The target is a PBS lyase HEAT-like repeat protein from an unclassified member of the Methanoregulaceae, and the sequence used may be a single domain of it. Its site is a largely helical surface on which hydrophobic side chains lie among charged ones. The binder is an 85-residue minibinder. All structures and effects on binding described here are computational predictions, not measurements.

Target sequence: MMTGHLLGVAEKTSPDIVQSITELGKKGQPAVDFLLLALNDGDKRVRIAAAHALGKIGDSRSVEPLISMLQDRDRDIRFISASALGMIGDPRAIEPLARACIDENCFVRITAKEALTRLSSPVENNSLRFF

Starting binder sequence: SDEEKKRRIREAFYKLFEKVLAESDDPAFKEAMGKALEFYQRESEKKSLAELKRDLLQALDELAESEGKEDDPEFQRLKRLIQED

Modelled complex:
């Protein structure tokens, strides 16, 4: 069974590859296609770095892939995807993040709640107090 | 008092957690976890002592497992502190 390596990225499983993904993310929109591929890398550290970078870029193409990662068997992947979705702020993530609030892992739950708070504007949170 | 106990266990937990984060060499994970911790710190101020103990014991166990620190003396000491009446 193939390990599912991405050419070039998957061949570097050292801290240098994580730094390279981080630096690539600083390029913004031009990096999105590559980072989306990196979400499927065999190395968990690459997947985490890619998810985080996509969250910082905020491109809407990231939203559905990151939502699917909220169901990953690995709690660290579920955790980082919830964080990234909170950074993007796309309302498509609201229901998936609400489901993540009852995740078995406490850090996933905490991050999902934090992400939902960010998806709600500070004004919207306060404005729910019209009542 | 419950409020003093809550303050003690929160402070001890966050101090240990910050040490673990400082040792991390995964910057994306470190940044995301730092945000989660800051959020929980605010949310936990309103929790009862019993709720806080349950949350922090679970978080401590999960952190110890992820860091290979189940037998670490500092982790074990904090666990005992949280469990004390």
């Amino acid at each position: 069974m193939m390990t599912g390596h991405l050419l070039g990225v998957a061949e570097k499983t050292s801290p240098d590859i994580v730094q390279s993904i981080t630096e690539l993310g600083k390029k913004g929109q031009p990096a999105v296609d590559f980072l989306l591929l990196a979400l499927n890398d065999g190395d968990k550290r690459v997947r985490i770095a890619a998810a985080h970078a996509l969250g910082k870029i905020g491109d809407s193409r990231s939203v559905e892939p990151l939502i699917s990662m909220l169901q990953d068997r690995d709690r660290d992947i579920r955790f980082i995807s919830a964080s990234a979705l909170g950074m993007i702020g796309d309302p498509r993530a609201i229901e998936p993040l609400a489901r993540a609030c009852i995740d078995e892992n406490c850090f996933v739950r905490i991050t999902a709640k934090e992400a939902l708070t960010r998806l709600s504007s500070p004004v919207e949170n306060n404005s729910l107090r019209f009542f | 008092s419950d409020e003093e106990k809550k303050r003690r266990i929160r402070e001890a937990f966050y101090k240990l957690f910050e040490k673990v984060l400082a040792e991390s060499d995964d910057p994306a994970f470190k940044e995301a976890m730092g945000k989660a911790l800051e959020f929980y710190q605010r949310e936990s101020e309103k929790k009862s002592l019993a709720e806080l103990k349950r949350d922090l014991l679970q978080a401590l166990d999960e952190l110890a497992e992820s860091e290979g620190k189940e037998d670490d003396p500092e982790f074990q000491r904090l666990k005992r502190l949280i469990q004390e009446d």

The site includes the target's hydrophobic I48, F79, F107 and I110, its basic R45, K56, R75, R109, K113 and R118, and a loop bearing E104 and N105. The binder meets it mainly through its second and third helices. All mutations are in the binder, and each variant is made from and compared with the running best, initially the starting design.

The predicted outcome of F17Q+D26N is a loss of binding. Q17, in the first helix, still rests against the target's F107, but offers an amide in place of an aromatic ring. Loop residue 26, formerly only near the target's R45 and I48, now hydrogen-bonds to the R45 backbone. The binder's third helix also trades partners: S66 and E67 engage R75, while Q58 loses E104, C106 and R109. The new polar contacts apparently do not repay these losses.

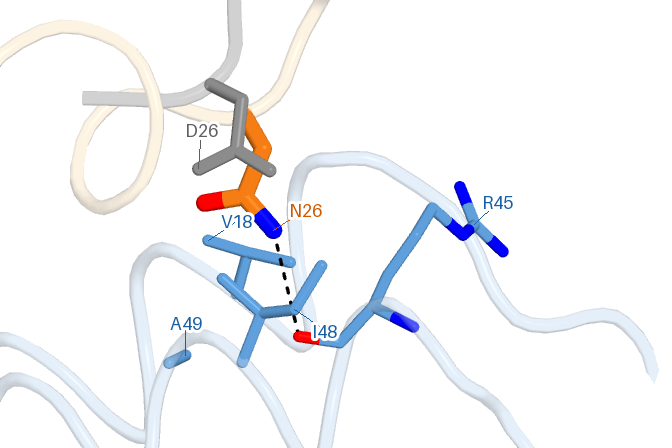
D26N near the target's V18, R45, I48 and A49, with the old side chain gray, the new one orange and target residues blue. These views use one predicted model apiece and draw its polar contacts as dashes; the discussion ignores those that don't recur across predictions.

A36S+E62A is expected to weaken binding greatly. S36, in the second helix, gains a hydrogen bond to the target's T111, which alanine only grazed. In the third helix, E62 had hydrogen-bonded to the target's N105 and the backbone of C106. Alanine can do neither and simply lies against F107. Losing this polar anchor is a plausible cause, although the serine may contribute.

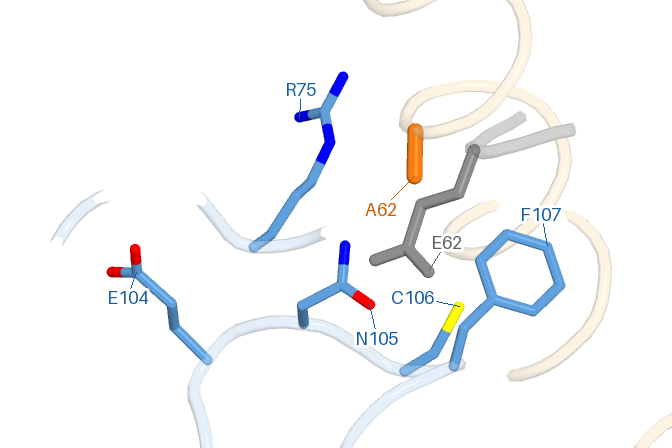
E62A beside the target's N105, C106 and F107.

The computed verdict on F39R+E62Q is sharply reduced binding. The variant cannot be placed reliably on the target, so its contacts are unknown. The binder's F39, in the second helix, lay against the target's K113 and E114, and arginine would bring a positive charge near that lysine. Glutamine at 62 keeps the length of glutamate but gives up its charge.

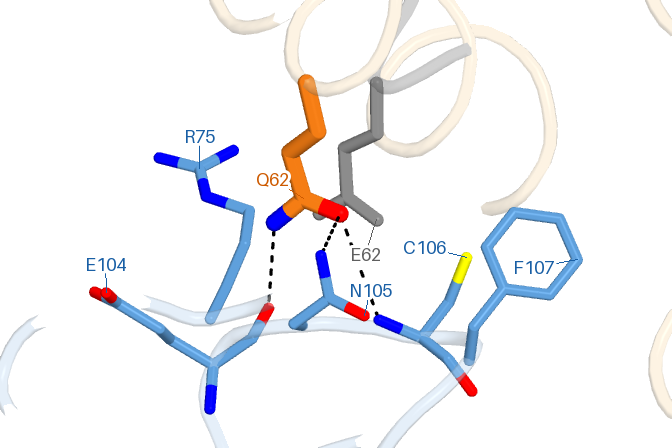
E62Q with the target's R75, N105 and C106.

Predicted binding after A59S+E62V is much weaker, again without a dependable binding mode. The binder's A59, in the third helix, sat against the target's F107, where a hydroxyl may be unwelcome. Valine cannot accept the hydrogen bonds of E62, and its branched side chain is less suited to a helix.

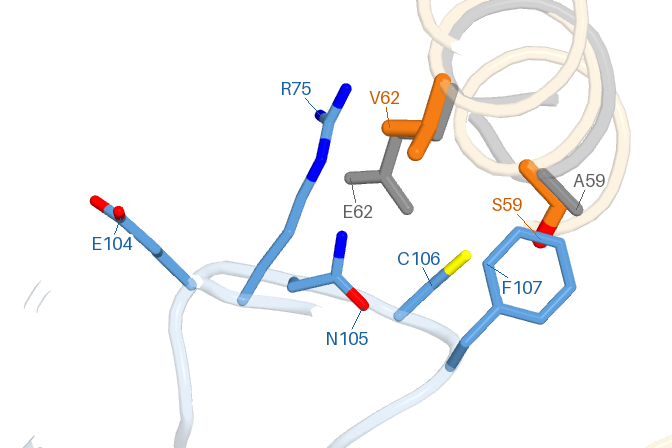
E62V and A59S near the target's N105, C106 and F107, with the variant laid onto the earlier design's pose.

In the computational screen, Y40W+A59Q is predicted to weaken binding. W40, in the second helix, contacts the target's I110 as tyrosine did. Q59 meets C106 instead of F107, and the neighbouring binder residue Q58 loses its contact with C106 and its hydrogen bonds to R109 and the E104 backbone. Larger side chains may displace the third helix slightly, though either mutation could be responsible.

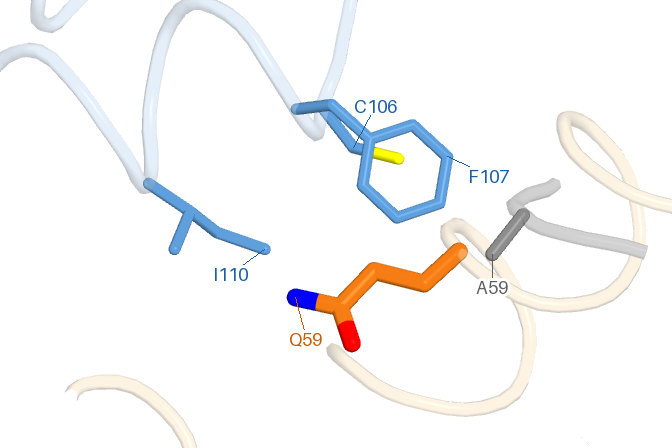
A59Q among the target's C106, F107 and I110.

For F17D+A36E, the bottom line is far poorer predicted binding. No trustworthy arrangement of the complex emerges. Aspartate replaces the ring that met the target's F107, and glutamate enters a position close to its F79, I110 and T111. Both put charge beside hydrophobic surface, where shedding water is likely to be costly.

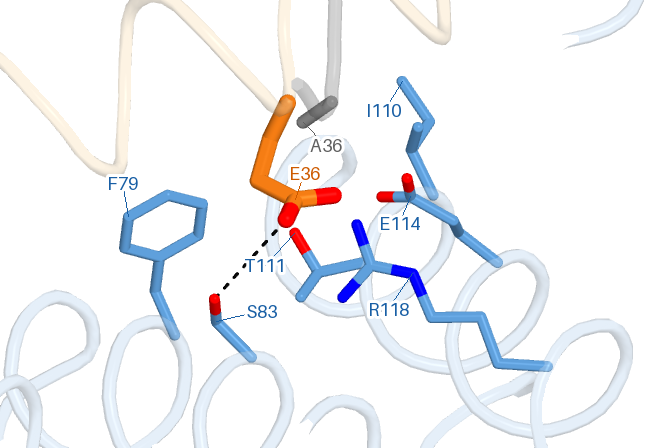
A36E with the target's F79, I110, T111 and E114.

The modelled outcome of F29N+A36N is a large loss of binding. The binder's F29, in the second helix, fitted against the target's I48, D76 and F79, whereas the smaller, polar asparagine only brushes I48 and F79. N36 contacts and hydrogen-bonds to T111. As with serine at this position, that bond comes without an overall benefit, and here it probably cannot offset the lost hydrophobic contact.

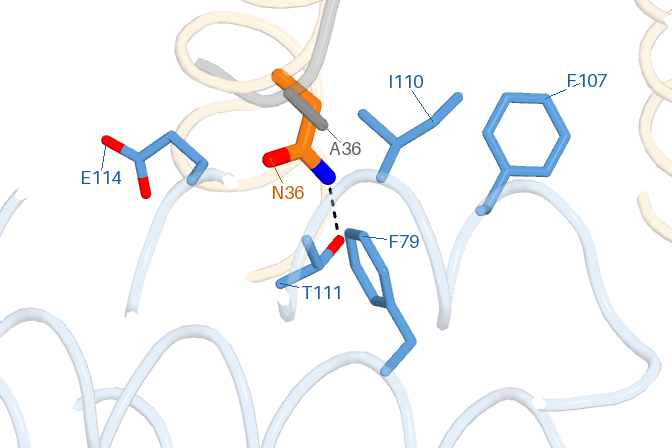
A36N near the target's F79, I110 and T111.

F29M+E65Q is expected to leave binding about unchanged. Methionine keeps the target partners of F29 and also reaches I80, as suits a flexible hydrophobic chain. In the third helix, Q65 gives up the salt bridge from E65 to the target's R75, and the binder's E62 loses its hydrogen bond to the C106 backbone and some contact with N105. A gain and a loss may cancel, or both may be small.

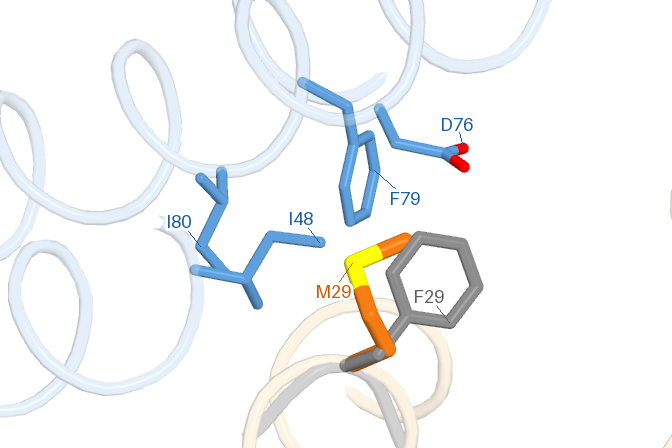
F29M against the target's I48, D76, F79 and I80.

The computed verdict on Y14F+F29M is improved binding. M29 again adds the target's I80 to I48, D76 and F79, this time with E65 left in place. Residue 14, in the first helix, has no lasting contact with the target as either tyrosine or phenylalanine, so any effect it has is presumably indirect. The credit cannot be divided, and both mutations are carried forward in the new running best.

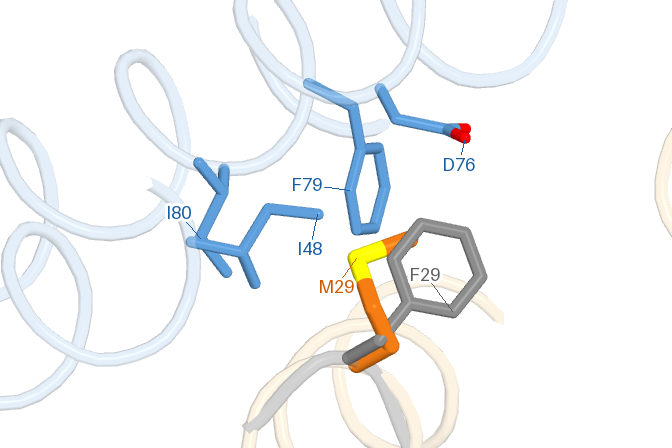
F29M with the target's I48, D76, F79 and I80.

Predicted binding after E62D+E65Q is about the same. The shorter aspartate keeps the hydrogen bond to the target's C106 backbone and the contact with F107, although it no longer lies against N105 and C106. Q65 rests on R75 without a salt bridge. This suggests that a carboxylate at 62 matters more than its exact reach, and that the charge at 65 is dispensable. Neither mutation is retained.

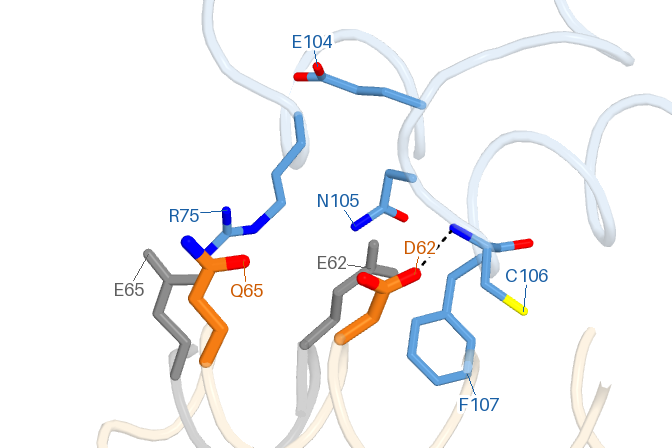
E62D and E65Q near the target's R75, N105, C106 and F107.

In the screen, F39Q+E62L is predicted to weaken binding severely, leaving the binder's position uncertain. Glutamine removes the ring that lay against the target's K113 and E114. Leucine might suit the nearby F107 but cannot hydrogen-bond to the C106 backbone, consistent with a need for an acidic group at 62.

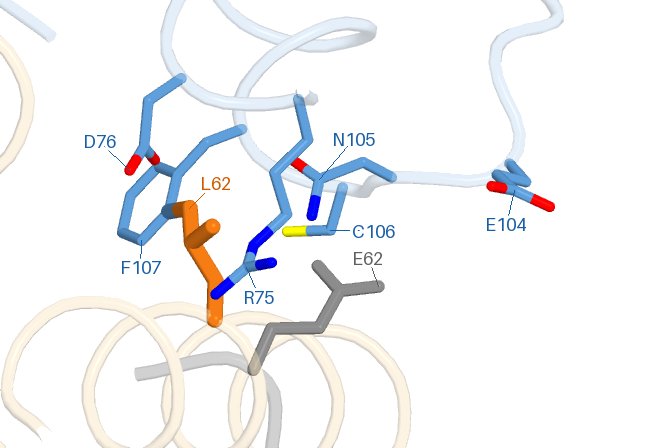
E62L beside the target's N105, C106 and F107.

For D26N+F39V, the bottom line is much poorer predicted binding. N26 makes only glancing contact with the target's V18, R45 and I48. V39 touches I110 and E114 but no longer K113. Elsewhere, the binder's Q58 loses its hydrogen bond to R109 and its L63 parts from F107. A small hydrophobic side chain seems a poor substitute for a ring at 39, though D26N may share the cost.

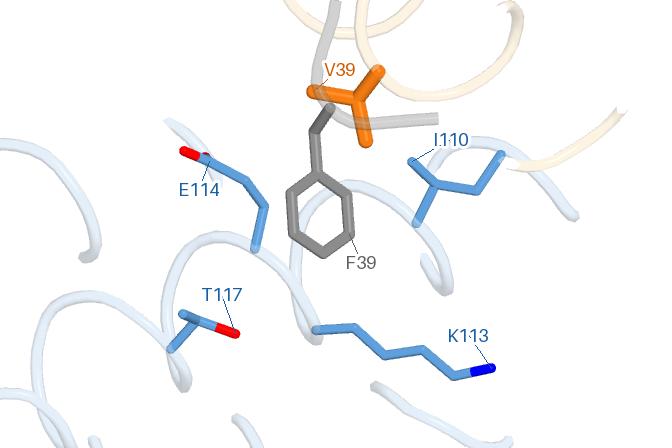
F39V with the target's I110, K113, E114 and T117.

The predicted outcome of A32G+A36G is a large loss of binding. In the running best, both alanines of the second helix sit against the target's F79. G32 only skims F79 and S83, and G36 only skims I110. These methyl groups probably complete a close fit around F79, and glycine may also destabilize the helix.

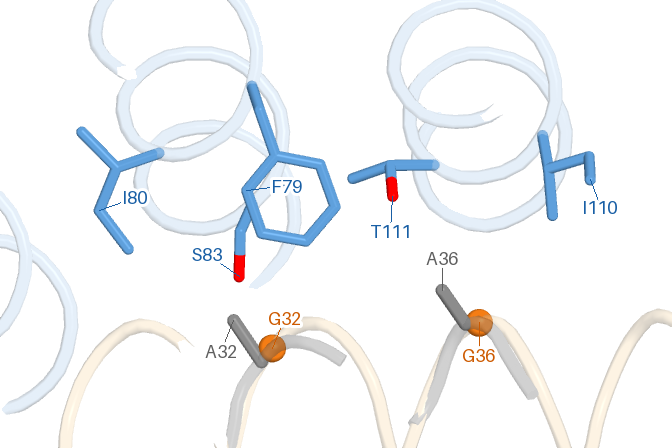
A32G and A36G near the target's F79, S83 and I110.

A36L+E62Q is expected to weaken binding greatly. The complex is too uncertain for contacts to be assigned. Leucine may be too bulky for the space alanine occupies beside the target's F79, but glutamine again removes the charge at 62, so crowding cannot be singled out as the cause.

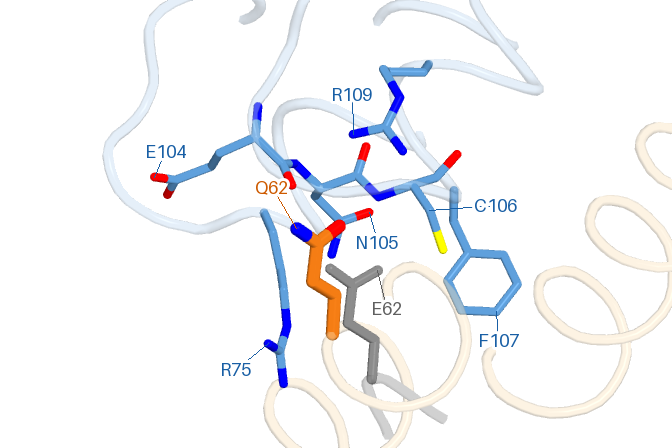
E62Q near the target's N105, C106 and F107, with the variant laid onto the earlier design's pose.

The computed verdict on F17Y+K35L is strongly reduced binding. The binder settles in a different orientation. Y17 leaves the target's F107 and only grazes F79. In the second helix, K35 had sat near the like-charged R118, whereas L35 lies against I48 and H52. Removing a repulsion might seem helpful, but the rearrangement obscures any local benefit, and the contacts do not show which mutation drives it.

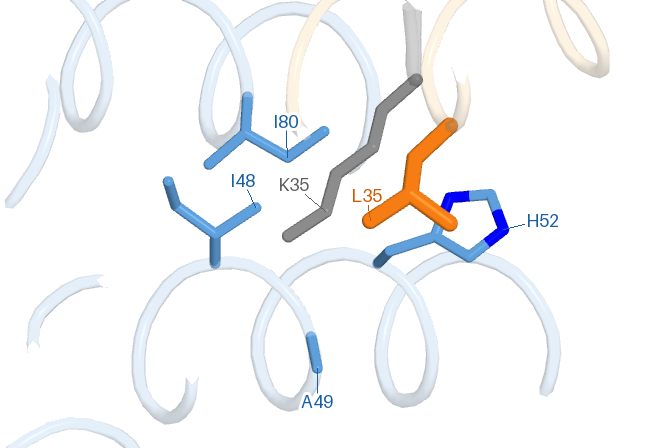
K35L with the target's I48, A49, H52 and I80, with the old binder laid onto the new pose.

Predicted binding after D26N+F39A is much weaker. N26 remains on the fringe of the target's R45 and I48, while A39 keeps E114 but loses K113. This echoes valine at 39 and suggests that a broad side chain is needed to cover both residues, although D26N accompanies both substitutions.

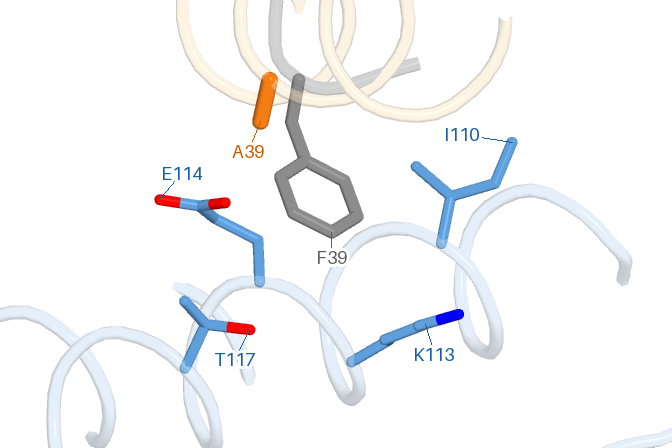
F39A near the target's I110, K113 and E114.

In the screen, F39Y+Y40F is predicted to strengthen binding. Y39 keeps a ring against the target's K113 and E114, F40 stays on I110, and the backbone of the binder's D25 gains a hydrogen bond to R45. The exchange plausibly puts a hydroxyl among charged residues while removing one from beside a hydrophobic residue. Both rings keep their partners, however, so the contacts explain the gain only in part. The pair is carried forward in the running best.

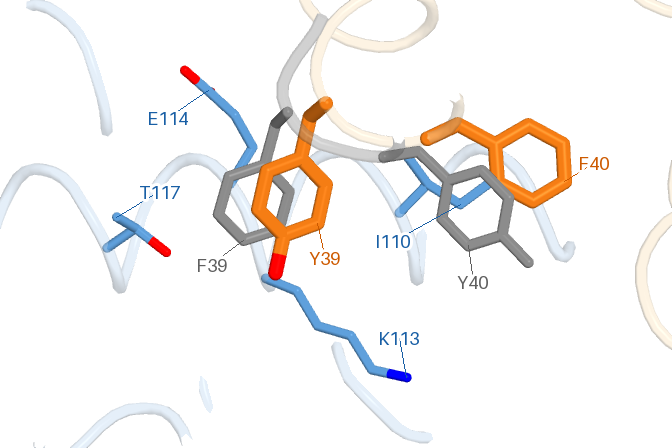
F39Y and Y40F against the target's I110, K113, E114 and T117.

For A32Y+E62V, the bottom line is far poorer predicted binding, with no reliable placement of the binder. Tyrosine puts a large ring where alanine fitted closely against the target's F79, and valine cannot make the hydrogen bonds from E62 to N105 and the C106 backbone. Either could disrupt the interface.

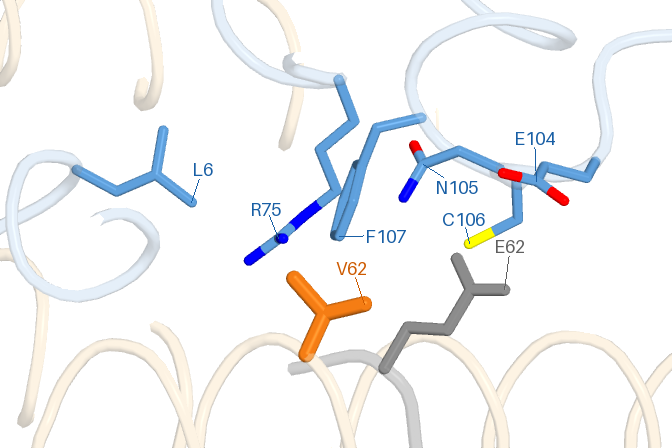
E62V with the target's N105, C106 and F107.

The best design overall carries Y14F+F29M+F39Y+Y40F. It is predicted to bind far better than the starting design, and its interface is modelled with confidence.

Final binder sequence: SDEEKKRRIREAFFKLFEKVLAESDDPAMKEAMGKALEYFQRESEKKSLAELKRDLLQALDELAESEGKEDDPEFQRLKRLIQED

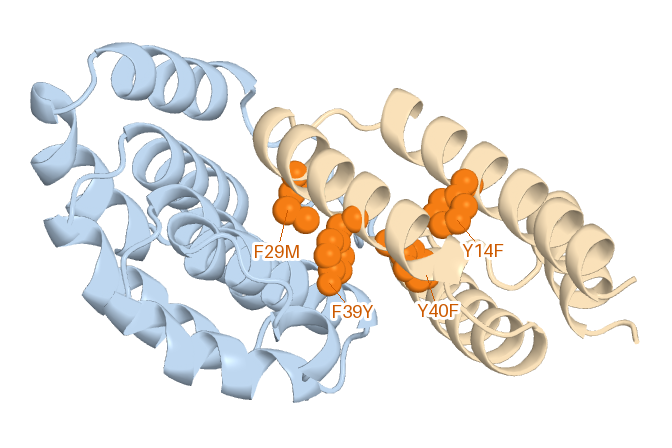
The whole final complex, with the target pale blue, the binder pale orange and the side chains that differ from the start as orange spheres.

Because the mutations came in pairs, the preferences at single positions are inferences. The predictions favor a closely fitted hydrophobic cover for the target's F79 and F107. On the binder, this means methionine or phenylalanine at 29, phenylalanine at 17, and alanine at 32, 36 and 59, alongside the untested M33. They also favor aromatic rings at 39 and 40, with the best result from tyrosine against the target's K113 and E114 together with phenylalanine against I110.

Among polar contacts, the predictions favor a carboxylate at binder position 62, glutamate or aspartate, accepting a hydrogen bond from the target's C106 backbone. The best design also keeps the binder's Q58 bonded to R109 and its untested E31 paired with H52 and K56, while the salt bridge from E65 to R75 appears optional. The changes to avoid are neutral residues at 62, non-aromatic residues at 39, polar replacements at 17 or 29, and larger, more polar or glycine substitutes for the interface alanines. A new hydrogen bond is not predicted to compensate for disturbing this fit.